The surface covered by the binder lay across several strands and adjoining loops of the target, a DUF1653 domain-containing protein from Bacillales, and mixed leucines and aromatic rings with polar groups. The binder was a 76-residue minibinder. All structures here were computed, so every effect on binding is a prediction, not a measurement.

Target sequence: MRDLQFQIQQHSLYRHYKGKLYYVMGLAEHSETNELMVVYHALYGDNEMWVRPLEMFLSEVEESKENPTGQKYRFELVQ

Starting binder: GLLSPNTPMFVVPVKSAAQAARTRSLLRDSARFALVRELRFENDVATLRMRSGNVVAVLLLMEGASEEEAEREARQ

Predicted starting complex, target first:
């Protein structure tokens, strides 16, 4: 996949495969390694701001994981 | 209202009014962009009318409250 960065919708809600909601702000580039990171907030708890490498954010649910939503991908866009 | 028996409802636990306010702020931010046509708050329920035509509900559930009771009340 040549341009994974276009697979993230900025300022949108994403559902984690376990059912929790996150607000994705967008992408940031790590200033030292140039790795693209997804920047997102939990909608629950203290609304922590997290980063995750783009490739990991877009990854599929592992077969060994309990998957209550039945999603193919770990995070899926709410639309 | 916008809530039918089939409207997906996401339950978002919150521990305080301050946490609820921050969650509401993030929801409002998401509604400023293309995927959400309308956001409406009614008490602790945010209803998002999506550009797709889908309706999605988010219930802000205070710590200690019954999820089942809160969801039932929200769908009235």
């Amino acid at each position: 996949m040549r341009d994974l960065q276009f697979q993230i919708q900025q300022h949108s809600l994403y559902r984690h495969y376990k059912g929790k909601l996150y607000y994705v702000m967008g992408l940031a580039e790590h200033s030292e390694t140039n790795e693209l990171m997804v920047v997102y907030h939990a909608l629950y708890g203290d609304n922590e701001m997290w980063v995750r490498p783009l490739e990991m954010f877009l990854s599929e649910v592992e077969e060994s994981k309990e998957n209550p939503t039945g999603q193919k991908y770990r995070f899926e866009l709410v639309q | 209202g916008l809530l039918s028996p089939n409207t997906p409802m996401f339950v978002v636990p919150v521990k305080s009014a301050a946490q609820a306010a921050r969650t509401r702020s993030l929801l409002r931010d998401s509604a400023r962009f293309a995927l959400v046509r309308e956001l409406r708050f009614e008490n602790d329920v945010a209803t998002l009318r999506m550009r797709s035509g889908n309706v999605v509900a988010v219930l802000l559930l205070m710590e200690g409250a019954s999820e089942e009771e809160a969801e039932r009340e929200a769908r009235q």

Residues belong to the binder unless marked as the target's. At the start, F10, V12 and P13 of the first strand covered target R15, L21 and Y44. The first helix set L26 against target H41, L43 and N47, and hydrogen-bonded to the target loop carrying D46 and N47.

N54Y gave weaker predicted binding than the starting design. N54, in the fourth strand, had hydrogen-bonded to the backbone of target Q79. The variant could not be placed reliably, but a long tyrosine probably could not reproduce the bond made by a short amide.

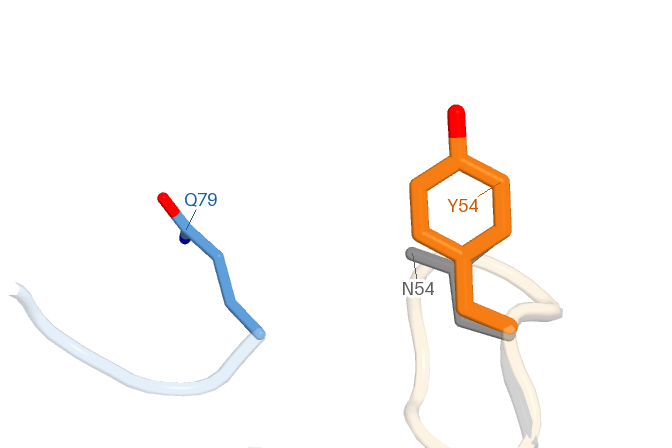
N54Y beside target Q79, with the old side chain gray, the new one orange and the target blue. In every panel, a dashed line is a polar contact in that particular model; only those that persist from model to model count as bonds in the text.

With F10I/F33N/V58A introduced, the computed affinity fell. F10 had rested against target R15 and L21, while F33 grazed target H11 and V58 grazed target L21. No dependable pose emerged. All three substitutions removed nonpolar surface, a plausible cost that could not be assigned to any one.

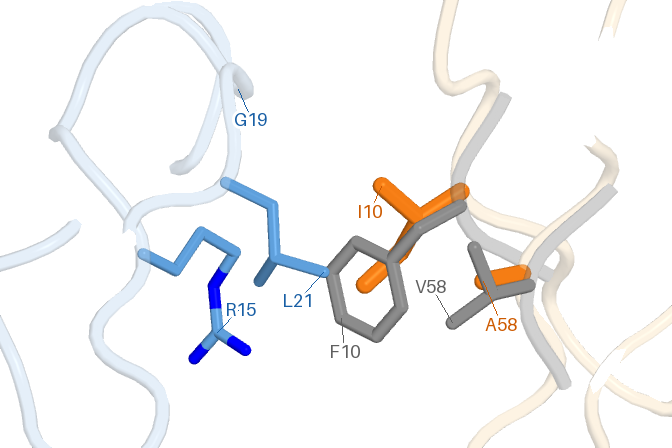
F10I and V58A with target R15, G19 and L21.

In the S30D/F33N/V58D variant, predicted recognition of the target was far poorer, and the binding geometry was uncertain. S30, in the first helix, had made no lasting contact, and F33 and V58 only light ones. Aspartate is costly to shield from water, so it may have been ill suited near target L13 and L21.

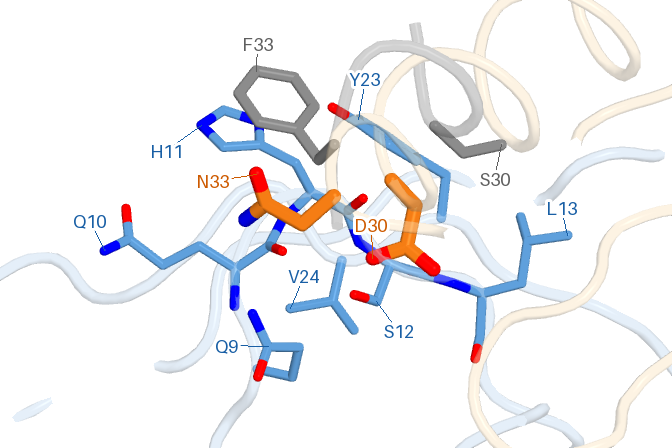
S30D and F33N laid onto the earlier pose, near target H11, L13 and Y23.

Upon V12T, the complex was predicted to form about as readily. Threonine, shaped much like valine, kept the contact with target Y44 and also reached target L43. The substitution was not retained.

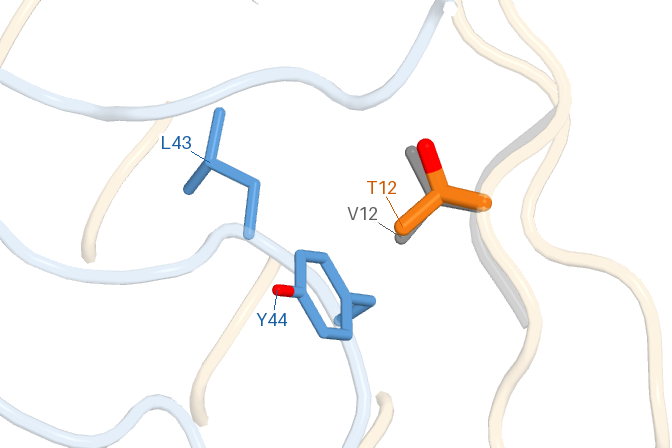
V12T with target L43 and Y44.

When F33R was introduced, modelled binding weakened. A loop phenylalanine that had brushed target H11 became a flexible, charged arginine. So light a contact explained little, and the variant had no trustworthy pose to inspect.

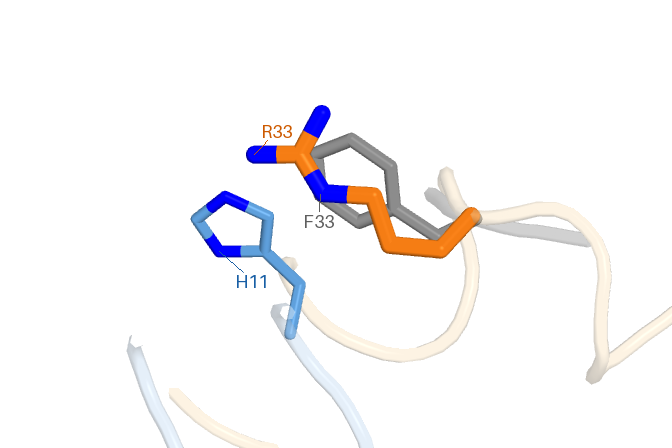
F33R beside target H11.

For predicted binding, P13E/L26F/D29R/S30A was beneficial. The binder shifted, and E13 formed a backbone-to-backbone hydrogen bond with target G45, perhaps helped by the removal of proline, which is rigid and lacks an amide hydrogen. F26 kept the leucine's partners and added target Y23. R29 also met that ring, and A30 lay against target L13 and Y23, where neither predecessor had held a steady contact. The four shared the credit and were carried forward in the best design so far.

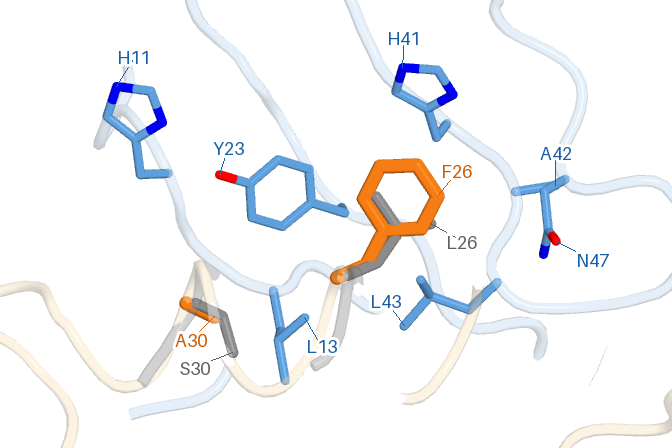
L26F and S30A among target L13, Y23, H41, L43 and N47.

K15H/R29K/V58L was predicted to bind far more weakly than the best design so far. Loop residue K15 had formed a salt bridge with target D46; histidine, usually neutral, offered a hydrogen bond instead and touched target G45. K29 and L58 kept their predecessors' partners, but A30 lost target L13. These losses may have outweighed new contacts elsewhere, including those with target Y22 and W50.

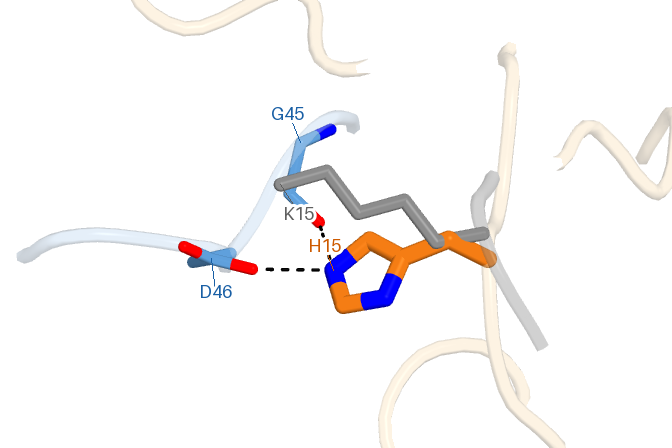
K15H with target G45 and D46.

With A30V/F33T/L48Y/V58I introduced, the expected affinity dropped. Local contacts survived or grew, as T33 added target Y23 and Y48, in the third strand, settled against target L13. Yet despite further gains, E13 lost its hydrogen bond to target G45, and T23 its bonds to target L43 and N47. Extra bulk may have disturbed the fit along this target loop.

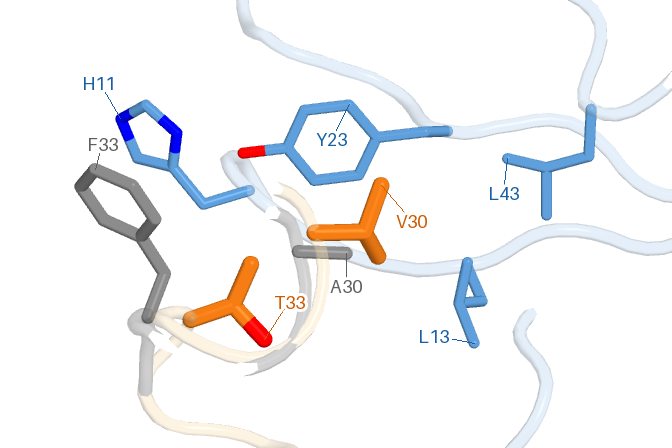
A30V and F33T near target H11, L13 and Y23, with the old binder laid onto the new pose.

In the K15S/L35I/L48F variant, computed recognition was far poorer, and no convincing arrangement was found. Serine could not keep the salt bridge to target D46. Isoleucine moved the branch point of a loop side chain fitted against target Q9 and L77, and phenylalanine enlarged one that had skimmed target L13. Any of these could have contributed.

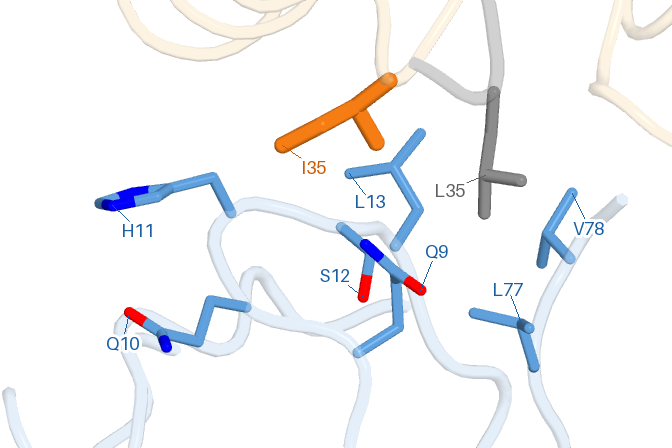
L35I laid onto the earlier pose, near target Q9, S12 and L77.

Upon V12W/A30F/L48F, the modelled complex formed far less readily. V12 had nestled among target L21, L43 and Y44, while A30 and, more loosely, L48 adjoined target L13. Three large rings probably overcrowded these spaces, although the new contacts could not be established.

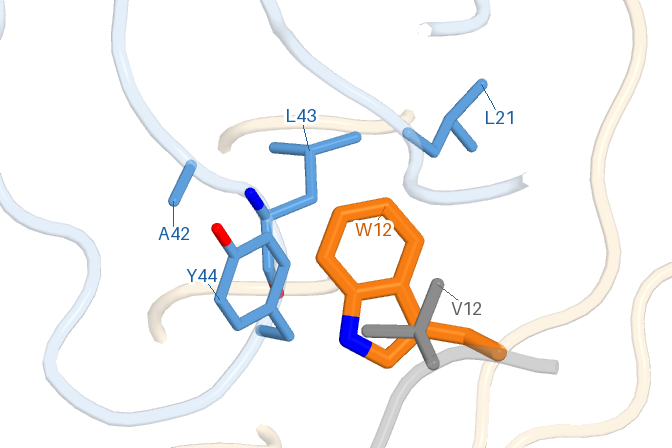
V12W laid onto the earlier pose, among target L21, L43 and Y44.

When F26M/R32K/R51K was introduced, predicted binding stayed about the same, and the variant was set aside. Flexible methionine reached target Y23, H41, L43 and N47 just as phenylalanine had, suggesting that a ring was unnecessary. Positions 32 and 51 had no stable partner before or after, and V58 lost target L21.

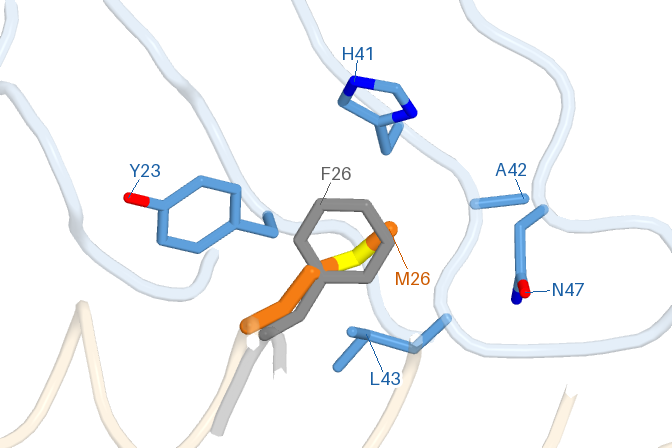
F26M with target Y23, H41, L43 and N47.

For computed binding, V12N/E13N/F26T/A30F was strongly detrimental and left the pose unresolved. Polar side chains at 12 and 26 replaced nonpolar ones around target L43, and the residue bonded to target G45 changed too. Phenylalanine again took alanine's place by target L13 and Y23. Lost hydrophobic contact and crowding were both plausible causes.

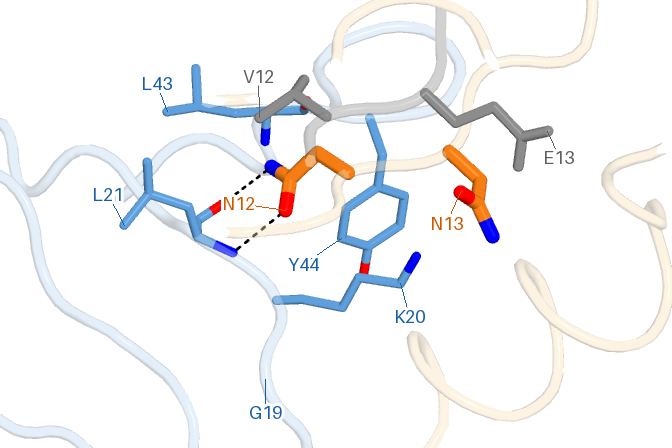
V12N and E13N with target L21, L43 and Y44.

Q19N gave stronger predicted binding than the best design so far and was carried forward. In the first helix, glutamine had hydrogen-bonded to target D46; asparagine, one methylene shorter, lay against that residue and bonded to target N47. V58 lost target L21, but V14 gained target Y44, and K15 made a backbone-to-backbone hydrogen bond with target G45. The shorter amide seemingly let the neighbouring backbone sit closer to the target loop.

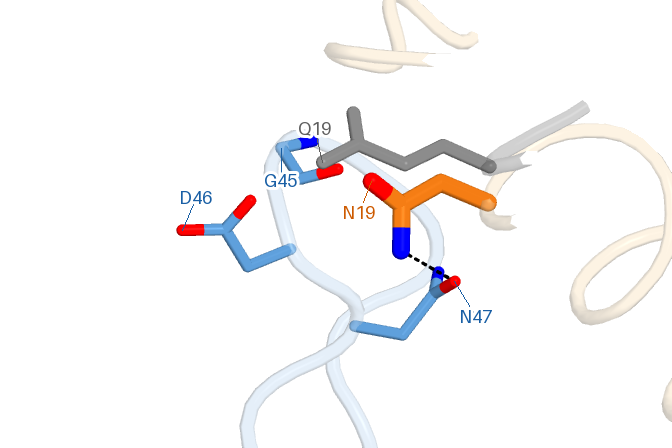
Q19N with target G45, D46 and N47.

With N19F/A34P/V56A introduced, the predicted affinity fell sharply, and the binder's placement became doubtful. Phenylalanine could not replace the hydrogen bond from N19 to target N47. Proline may also have constrained the loop near target Q9, while alanine shortened a fourth-strand side chain that had touched target V78.

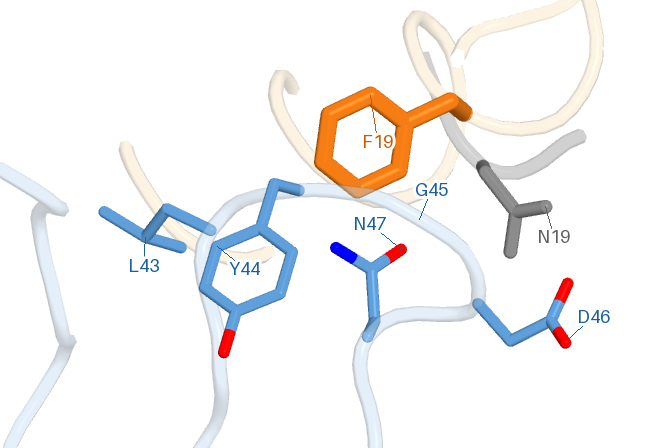
N19F laid onto the earlier pose, near target G45, D46 and N47.

In the K15R/R29H/L35R variant, modelled recognition was much poorer. The new arginine at 15 only brushed target G45, losing the backbone bond and the contact with target D46. H29 stayed on target Y23, while R35 traded packing against target Q9 and L77 for hydrogen bonds to target Q9 and S12. The binder shifted, and F10 left target R15, L21 and V78. New contacts from M9, V11 and N19 apparently did not compensate.

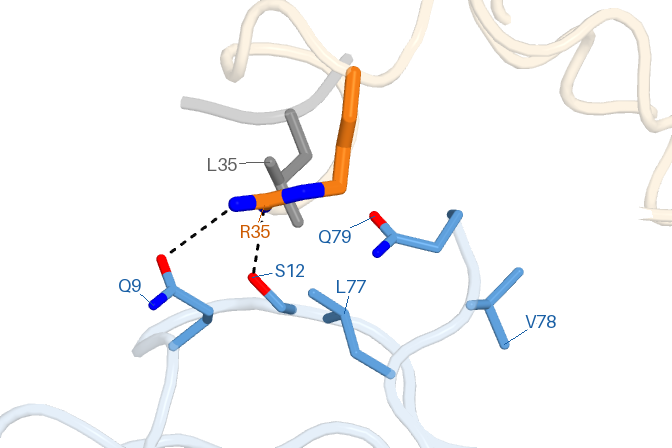
L35R with target Q9, S12 and L77.

Upon E13Q/F33I/E63I, the complex was expected to form far less readily, and no clear pose remained. E13 had bonded to target G45 through its backbone, which glutamine could also supply. F33 had leaned on target H11, and loop residue E63 had scarcely reached target G45. These contacts did not explain so large a loss.

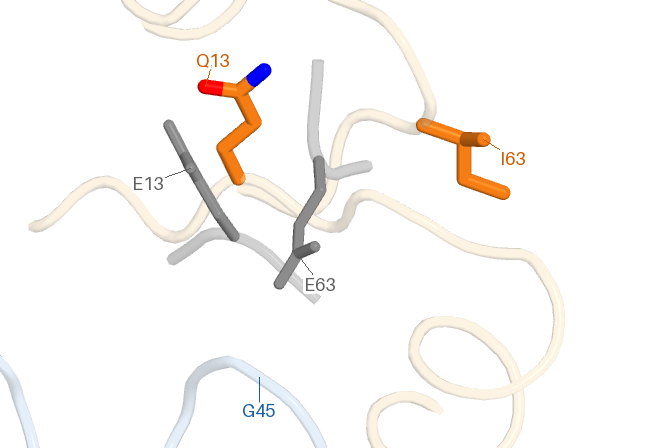
E13Q and E63I beside target G45.

When P8E/V12I/F26M was introduced, predicted binding improved, and all three were kept. In the first strand, P8 had lacked a steady partner, whereas E8 formed a salt bridge with target R15. V12 had by then touched only target L43; the slightly larger isoleucine spanned target L21, L43 and Y44. M26 kept the same partners, while F10 and V56 lost target V78. The earlier neutral variant containing F26M pointed toward the strand substitutions as the source of the gain, though neither was isolated.

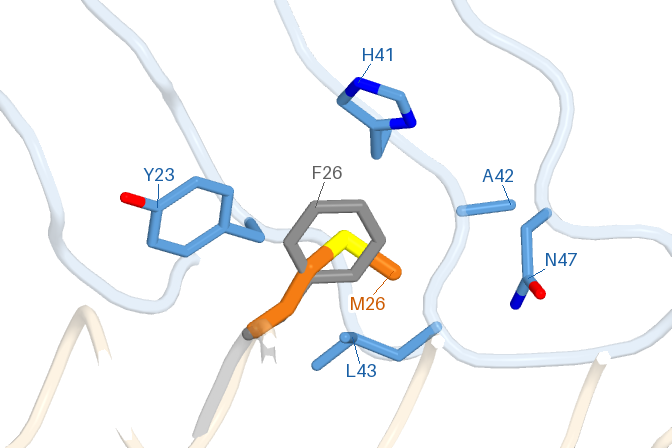
F26M among target Y23, H41, L43 and N47.

For modelled binding, L27V/R29I/A34P was highly detrimental. Shortening helix residue L27 gave up target L13 for a glancing contact with target L43. I29 kept target Y23 and added target H11, while P34 lost a faint contact with target Q9. Elsewhere, I12 left target L21, N19 left target N47, and E67 approached the like charge of target D46. Together these probably outweighed gains such as a restored salt bridge from K15 to target D46.

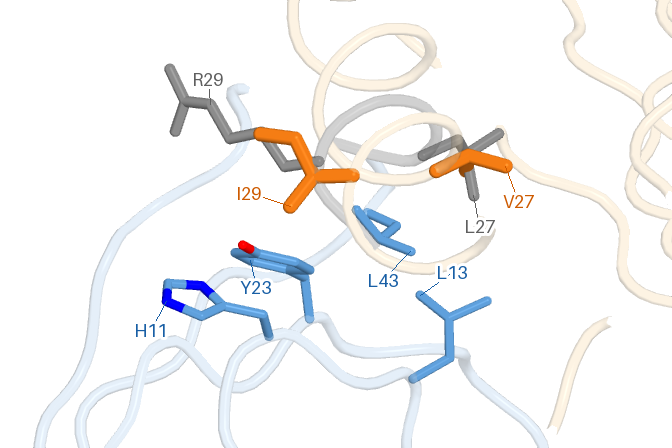
R29I and L27V with target H11, L13, Y23 and L43.

The best design overall carried P8E/V12I/P13E/Q19N/L26M/D29R/S30A. It had a confidently modelled interface and was predicted to bind far better than the start.

Final binder: GLLSPNTEMFVIEVKSAANAARTRSMLRRAARFALVRELRFENDVATLRMRSGNVVAVLLLMEGASEEEAEREARQ

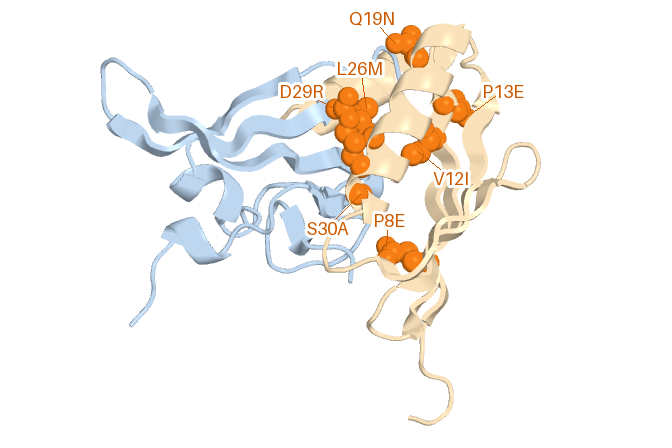
The final complex, with the target pale blue, the binder pale orange and side chains that differ from the start as orange spheres.

The predictions favored a binder that followed the target loop from L43 to N47 closely, with backbone hydrogen bonds from positions 13 and 15, a short amide at 19 and threonine at 23. Beside it, they favored nonpolar coverage: phenylalanine at 10, a medium branched side chain at 12, methionine or phenylalanine at 26, and a small alanine at 30. Glutamate at 8 paired with target R15 and arginine at 29 lay on target Y23, while L27, F33, L35 and N54 were best left in place.

The predictions disfavored tyrosine at 54 and arginine at 33. With less certainty, because these came in combinations, they also argued against large rings at 12, 19, 30 or 48, aspartate at 30 or 58, proline at 34, and replacing K15. Extra contacts did not pay when they came at the expense of hydrogen bonds to the target loop.